User: The target is the DUF2188 domain-containing protein from Cupriavidus.

Target sequence: MASKNIHVVPTYNGWAVQLEGGSGNEQRFTCQQHAIATGTEKAKRAKVELLIHGRDGQIHERNSFGQDTPDVQG

Starting antibody Fv, numbered sequentially along its heavy (H:) and light (L:) chains: VH: EVKLEESGGGLVQPGRSMKLSCVASGFTFSEKAMNWVRQSPEKGLEWIAQITLSAVGGETYYSDSVKGRFTISRDDSKSSVYLQMKNLRSEDMGIYYCTWFSSGSSNWGQGTSVTVSS VL: DVVMTQTPLSLPVSLGDQASISCRSSQSLVYEDEPTYLHWYLQKPGQSPKLLIHRVSNRASGVPDRFSGSGSGTDFTLKISRVEAEDLGVYFCSQHQNPPRTFGGGTKLELK

The two are predicted to dock like this:
Amino acid sequence: MASKNIHVVPTYNGWAVQLEGGSGNEQRFTCQQHAIATGTEKAKRAKVELLIHGRDGQIHERNSFGQDTPDVQG
Amino acid sequence: EVKLEESGGGLVQPGRSMKLSCVASGFTFSEKAMNWVRQSPEKGLEWIAQITLSAVGGETYYSDSVKGRFTISRDDSKSSVYLQMKNLRSEDMGIYYCTWFSSGSSNWGQGTSVTVSS
Amino acid sequence: DVVMTQTPLSLPVSLGDQASISCRSSQSLVYEDEPTYLHWYLQKPGQSPKLLIHRVSNRASGVPDRFSGSGSGTDFTLKISRVEAEDLGVYFCSQHQNPPRTFGGGTKLELK
Repeated sequence: MASKNIHVVPTYNGWAVQLEGGSGNEQRFTCQQHAIATGTEKAKRAKVELLIHGRDGQIHERNSFGQDTPDVQG
Repeated sequence: EVKLEESGGGLVQPGRSMKLSCVASGFTFSEKAMNWVRQSPEKGLEWIAQITLSAVGGETYYSDSVKGRFTISRDDSKSSVYLQMKNLRSEDMGIYYCTWFSSGSSNWGQGTSVTVSS
Repeated sequence: DVVMTQTPLSLPVSLGDQASISCRSSQSLVYEDEPTYLHWYLQKPGQSPKLLIHRVSNRASGVPDRFSGSGSGTDFTLKISRVEAEDLGVYFCSQHQNPPRTFGGGTKLELK
């Protein structure tokens, strides 16, 4: 089962933690630090990267907690 | 070297439509949120629209002045971002820049001119 | 929307002068545990804007140290210690602390 990276993104009224690829479980926060804390916990548990976006929508920080490239056998 | 090249501007009558394009090179386009910003003598620089990375849903955001009339889109396979403008008004006149911002840099094209005149 | 008000509108100088440009926001740009996303751009005639200062006081790559930014809250300042001919043009401040991104009206730095 391939794990998706976790993103912390700005929203109109705050921040969100979401899976790479768009939809799914989106938790919302008013404070970036709380979104980062939640995103970090999720990324550690899933052993994926956490990508932290700034208010400009751009990736500012990328933290790895596991395998970045899955072991592919076909 | 980062390059952004806008096209598609020109003269248009009020109420008509126009589509702007921007072709990018010199960076990983799919990893950048992209924006349109316009500049006019009356309002100066005005942010118009943003589209986020496809990886986070490609969400779109618009200024209130264009919401419902303009549509931003992207095609990562062509390293391109677009602005479809409908029901153009005289207040939409200006130079339109394709841009992306980061904490330590901002990259702007040369702009494409939109003139709305009857 | 956060309104960014620049003063002066026009700033005539002689080469070698010190110049100071003010930018005020209609609401505070301070938010706990975040940088203040207040930026300064220079637009030379016939060119697109170029980033000078980001996050209040950080010079963009290649920007000479005669440019400095300062301020907090609602009041921000760009200073040029010794104006050179290449510094002439229109300066804009910008914020994206609170959506939407907004820009100041510009300050034209021009020769007397």

Advisor: All structures and effects on binding described here are computed predictions, not laboratory measurements.

User: In trial 1, does H:F101S + L:Y37F make the binder less effective?

Advisor: No, it is predicted to be about equally effective, so the starting design remains the incumbent, the best so far. H:S101 keeps the hydrogen bond to target Q58 (target residues carry no prefix), which uses the backbone and needs no ring. Without its hydroxyl, L:F37 rests against H60 instead of R55. Elsewhere, H:V56 loses its backbone bond to Q18.

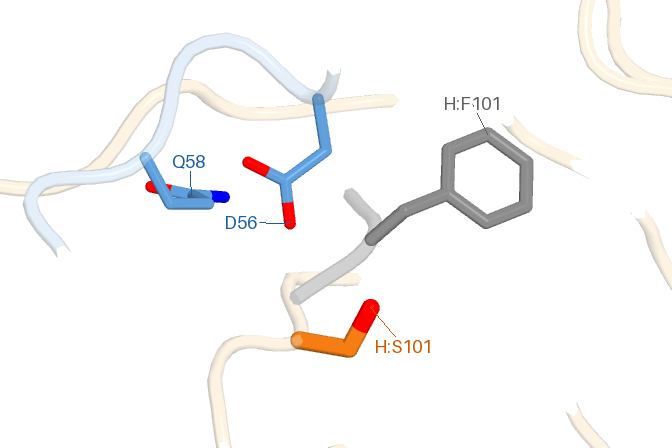
H:F101S near D56 and Q58, with the old side chain gray, the new one orange and target residues blue. Here and below, any dashes link polar atoms that lie close in one sampled model; the text counts only contacts that most of the models share.

User: Can trial 2, H:Q50K + H:L53K, be regarded as beneficial?

Advisor: No, it is predicted to be highly detrimental. In the incumbent, H:Q50 hydrogen-bonds to the D56 backbone and H:L53 lies against H53 and I59. The variant cannot be placed reliably on the target. Burying a charge where leucine sits may be costly, but either lysine could be responsible.

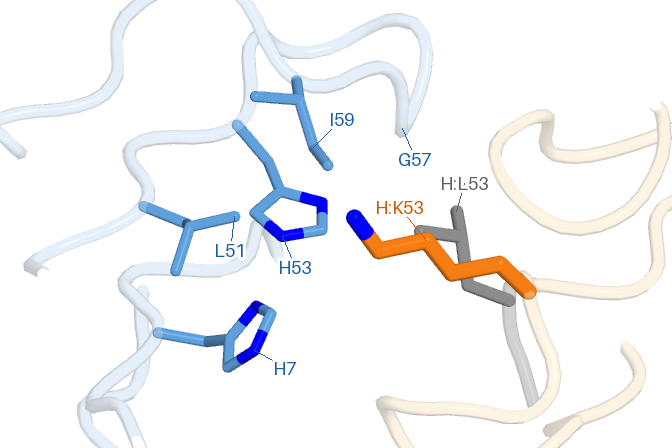
H:L53K laid onto the earlier design's pose, with H7, L51, H53, G57 and I59.

User: Is trial 3, H:A55M + H:S103E, likely to hurt the interaction?

Advisor: No, it is predicted to help, and it becomes the incumbent. In CDR-H2, H:M55 keeps alanine's contact with E20 and backbone bond to G21, while its longer side chain also reaches H7. H:E103, like the serine before it, only grazes D56 and H60. The H7 contact is the visible gain, but neither mutation can be credited alone.

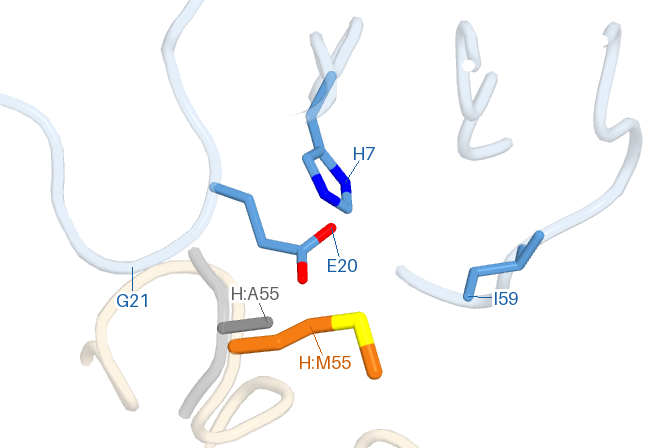
H:A55M with H7, E20, G21 and I59.

User: Does trial 4, H:V56T + H:F101L, improve binding?

Advisor: No, the prediction is roughly neutral. H:T56, branched like valine, keeps H7 and V9 but loses H53 and the backbone bond to Q18. H:L101 gives up the backbone bond to Q58, and H:W100 picks one up, perhaps compensating. H:E103 gains a backbone bond to D56 but brings their negative charges close.

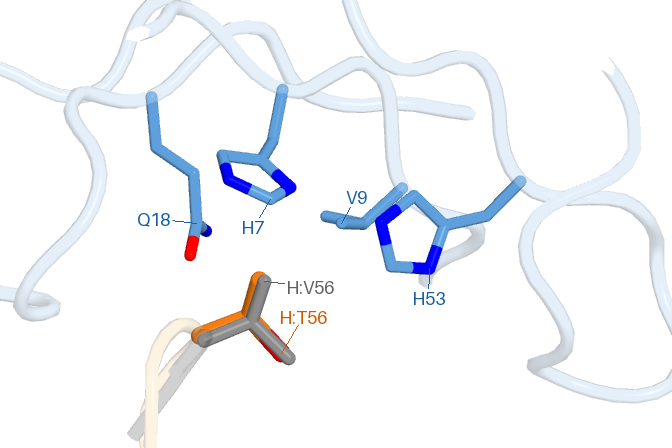
H:V56T with H7, V9, Q18 and H53.

User: Does trial 5, H:A33I + H:E59L, make the binder less effective?

Advisor: Yes, far less effective in the prediction, with no dependable bound arrangement. H:A33 in CDR-H1 sits against G57 and bonds to Q58 through its backbone, whereas H:E59 hardly reaches S23. Branched isoleucine may crowd the target loop, though the trial does not isolate it.

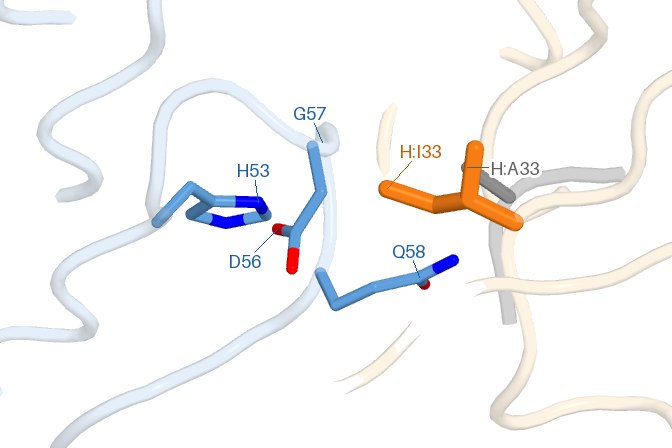
H:A33I laid onto the earlier design's pose, with H53, D56, G57 and Q58.

User: Is trial 6, H:F101G + L:R101F, beneficial for engaging the target?

Advisor: Yes, it is predicted to be beneficial and becomes the incumbent. H:G101 sheds its ring but keeps the backbone bond to Q58. L:F101 brushes R55, where arginine brushes D56. The clearer changes lie nearby: H:E103 hydrogen-bonds to H60 and L:Y37 gains D56 and H60, while L:H96 loses its packing against R55. Less bulk in CDR-H3, or less positive charge near R55, may let the loops settle.

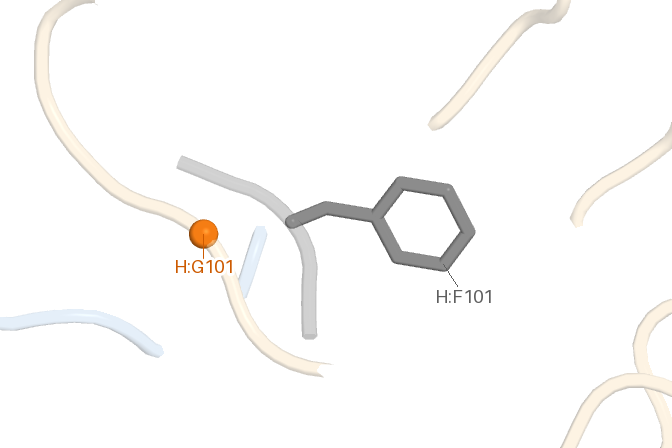
H:F101G, with no target residue close enough to be drawn.

User: Is trial 7, H:L53F + H:G101A, likely to hurt?

Advisor: Yes, it is predicted to hurt badly, and no trustworthy placement emerges. H:L53 fits against H53 and I59, where a rigid ring may be too large. Alanine also adds a methyl group at H:G101, whose backbone bonds to Q58, so the cause stays open.

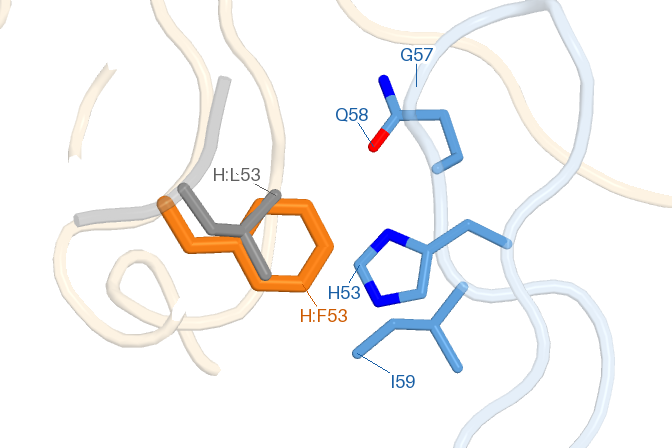
H:L53F with H53, G57, Q58 and I59.

User: Does trial 8, L:H96M + L:Q97M, improve binding?

Advisor: Yes, predicted binding improves, making this the incumbent. In CDR-L3, L:H96 only skims R55 and D56, whereas L:M96 lies against D56 and forms a backbone-to-backbone hydrogen bond with it. L:M97 stays as marginal to R55 as glutamine. L:Y31 and L:E34 also close onto R55, and L:F101 onto D56. Flexible methionine may help this target loop seat more snugly, though the gain belongs to the pair.

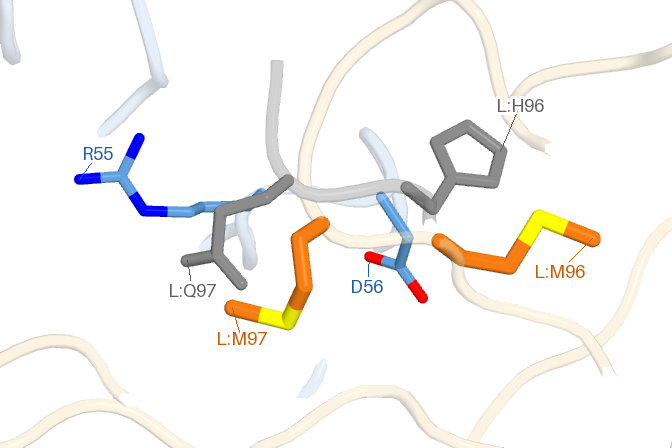
L:H96M + L:Q97M with R55 and D56.

User: Does trial 9, H:V56T + L:Y37V, render the binder less effective?

Advisor: No, it is modelled as about equally effective. H:T56 again holds H7 and V9 and releases H53. L:Y37 spans G54, R55, D56 and H60, while the smaller valine reaches only D56. The binder's own L:R55 comes against H60, which may offset the loss.

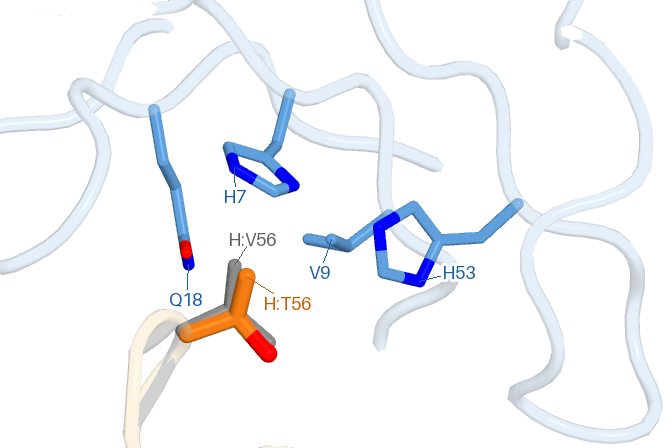
H:V56T beside H7, V9, Q18 and H53.

User: Can trial 10, H:G101S + H:S102K, be considered beneficial?

Advisor: No, it is predicted to be inconsequential. H:S101, like glycine in the incumbent, only grazes D56 and Q58. H:K102 trades serine's contact with Q58 for a hydrogen bond to the I59 backbone, while L:M96 loses its backbone bond to D56. Tolerance of H:S101 suggests that H:L53F is the greater problem in trial 7.

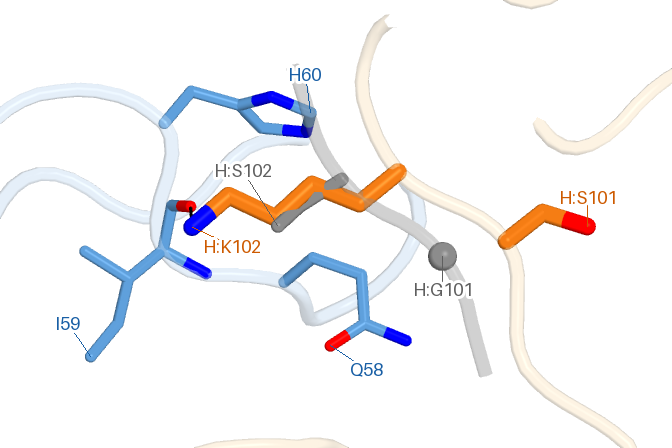
H:G101S + H:S102K with Q58, I59 and H60.

User: Is trial 11, L:M97L + L:F101A, likely to harm the interaction?

Advisor: Yes, it is expected to harm it. L:L97 stays at the fringe of R55, like methionine, but L:A101 loses the ring's contact with D56. The H:E103 bond to H60 also goes, as does the packing of L:E34 against Q32 and L:Y37 against G54. The ring plausibly supports neighboring contacts as well as its own.

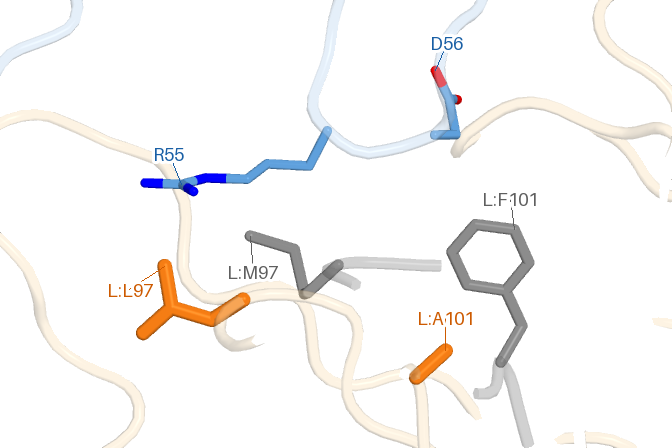
L:M97L + L:F101A with R55 and D56.

User: Does trial 12, H:V56M + H:S102L, improve binding?

Advisor: No, it makes predicted binding far worse. H:V56 nestles among H7, V9 and H53; the longer methionine keeps H7 but otherwise lies against Q18 and E20. H:L102 loses serine's contact with Q58 and only skims D56. Since H:T56 is tolerated, the patch around V9 may prefer a short, branched side chain, although the leucine could contribute too.

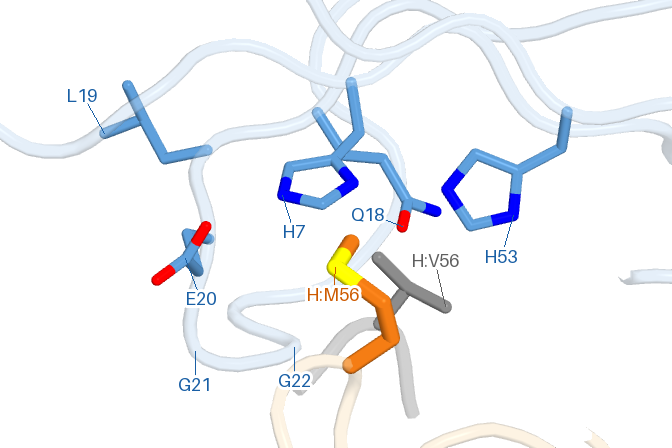
H:V56M with H7, Q18, E20, H53 and neighboring target residues.

User: Does trial 13, H:M55A + L:D33G, make the binder less effective?

Advisor: No, it is predicted to be about as effective. H:A55 gives up H7 but retains E20 and the backbone bond to G21. L:D33 is at the edge of Q32 and Q33, and glycine still brushes Q32. Methionine's contact with H7 therefore looks dispensable here, a caution against crediting it for trial 3.

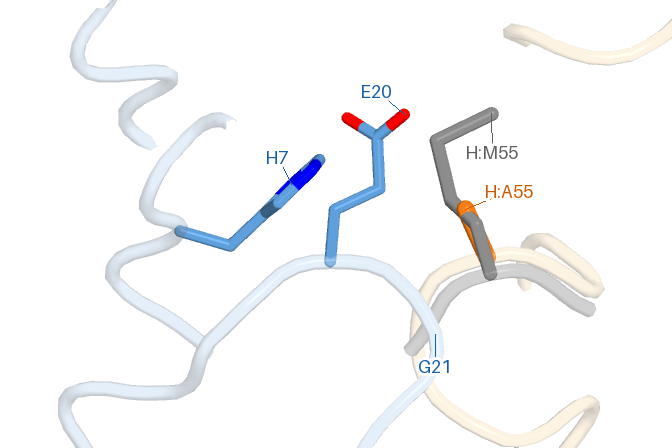
H:M55A with H7, E20 and G21.

User: Can trial 14, L:N98D + L:F101L, be regarded as beneficial?

Advisor: No, it is predicted to be strongly detrimental. L:N98 hydrogen-bonds to R55 and L:F101 rests on D56, but neither replacement keeps a stable contact. L:E34 also stops packing against R55, and L:Y37 against G54 and D56. Aspartate might seem a natural partner for arginine, yet no salt bridge forms, perhaps because acidic D56 is nearby. Losing the ring may matter too, as in trial 11.

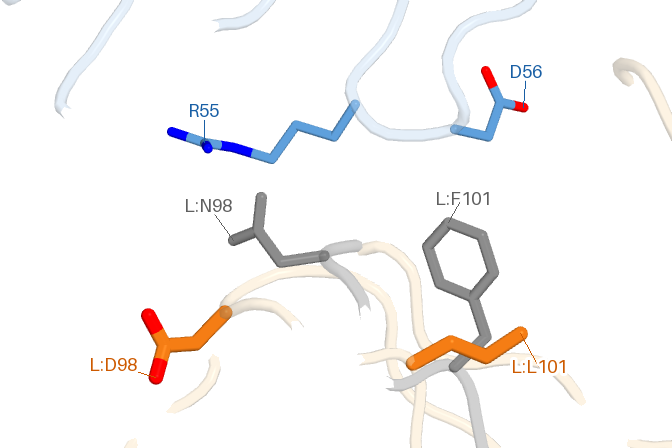
L:N98D + L:F101L with R55 and D56.

User: Is trial 15, L:Y31S + L:E34D, likely to hurt?

Advisor: Yes, it is predicted to hurt. L:S31 loses tyrosine's contact with R55. The shorter L:D34 keeps W15 and the R55 salt bridge but loses Q32. Although L:D33 picks up W15 and Q32, L:Y37 leaves G54 and R55, and L:M96 loses its backbone bond to D56. R55 seems to need surrounding bulk as well as an opposite charge.

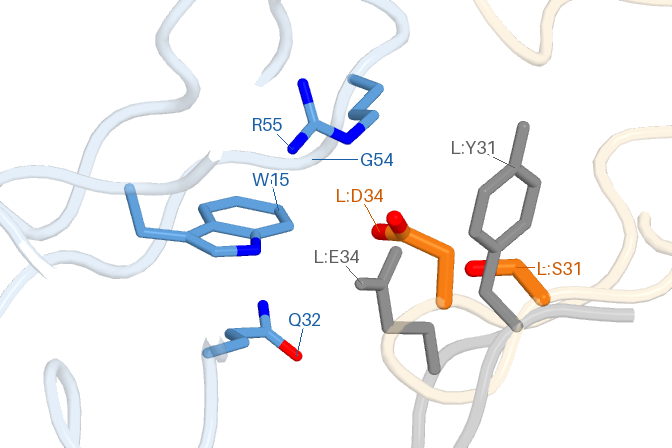
L:Y31S + L:E34D with W15, Q32, G54 and R55.

User: Does trial 16, H:M55Y + L:Y37N, improve binding?

Advisor: No, computed binding is far worse. H:Y55 keeps E20 and the G21 bond but loses H7. L:N37 replaces tyrosine's broad coverage with glancing contact at R55 and D56. L:M96 loses its backbone bond to D56, though L:R55 gains a hydrogen bond to H60. Since phenylalanine and valine are tolerated in place of L:Y37, that site may need nonpolar surface, but the bulk of H:Y55 could also be at fault.

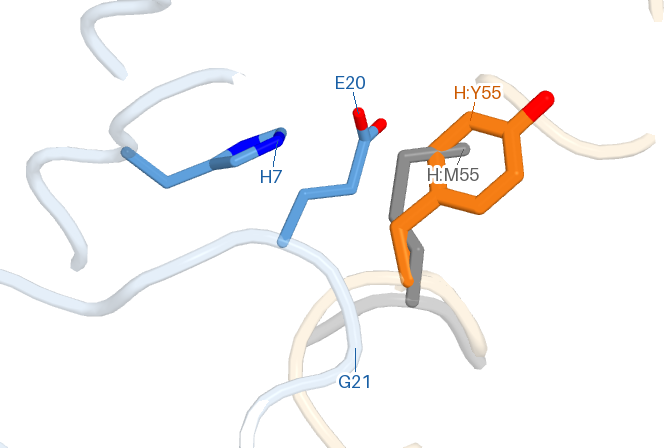
H:M55Y with H7, E20 and G21.

User: Does trial 17, H:A33Y + L:M96Y, render the binder less effective?

Advisor: Yes, it is predicted to be less effective. H:Y33 exchanges alanine's backbone bond to Q58 for packing and hydrogen bonds with H53 and G57, while L:Y96 lets go of D56. The binder shifts, bringing H:E31 onto I59 but H:E103 near the like-charged D56. H:Q50 loses its bond to D56, H:E103 its bond to H60, and L:Y31 its contact with R55. The local gains apparently cost more elsewhere.

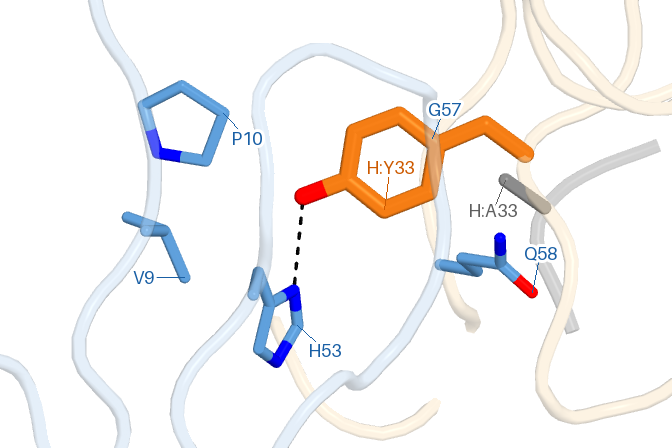
H:A33Y with V9, P10, H53, G57 and Q58.

User: Is trial 18, H:S102E + L:D33N, beneficial for engaging the target?

Advisor: No, it is predicted to make little difference. H:E102 loses serine's contact with Q58, while L:N33 turns a glancing approach to Q33 into a hydrogen bond. The two may cancel, or both may be minor.

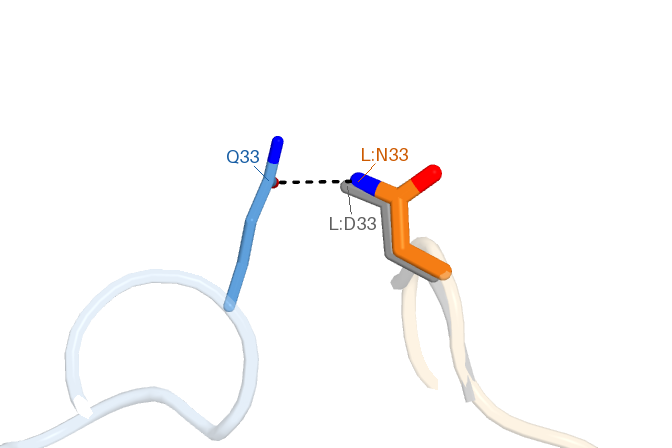
L:D33N with Q33.

User: Which design is best overall?

Advisor: The incumbent from trial 8, carrying H:A55M + H:S103E, H:F101G + L:R101F and L:H96M + L:Q97M. It is predicted to bind far better than the start, with a confidently modelled interface.

Final sequence: VH: EVKLEESGGGLVQPGRSMKLSCVASGFTFSEKAMNWVRQSPEKGLEWIAQITLSMVGGETYYSDSVKGRFTISRDDSKSSVYLQMKNLRSEDMGIYYCTWGSEGSSNWGQGTSVTVSS VL: DVVMTQTPLSLPVSLGDQASISCRSSQSLVYEDEPTYLHWYLQKPGQSPKLLIHRVSNRASGVPDRFSGSGSGTDFTLKISRVEAEDLGVYFCSQMMNPPFTFGGGTKLELK

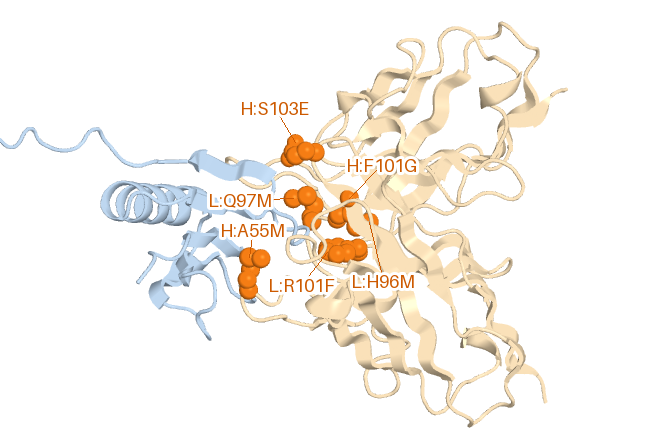
The final complex, with the target pale blue, the binder pale orange and side chains that differ from the start as orange spheres.

User: What does this target want from a binder?

Advisor: The predictions favor a close fit around the target stretch from G54 to H60. R55 takes an acidic partner in L:E34, a neutral hydrogen-bonding one in L:N98, and packing from L:Y31 and L:Y37, the last of which tolerates phenylalanine or valine. D56 is held by flexible L:M96, aromatic L:F101 and a hydrogen bond from H:Q50. Small H:A33 and H:S102 meet Q58, while acidic H:E103 and H:E31 engage H60 and R62 respectively.

On the neighboring strands, the predictions favor modest side chains: leucine at H:L53 against H53 and I59, and valine or threonine at H:V56 against H7 and V9. H:M55 bonds to G21 through its backbone, which alanine does as well.

They argue against lysines at H:Q50 and H:L53, extra bulk at H:A33, H:L53 or H:V56, an acid at L:N98, small polar replacements for L:Y31 or L:Y37, and removing the ring of L:F101. Because the mutations come in pairs, each of these preferences is an inference.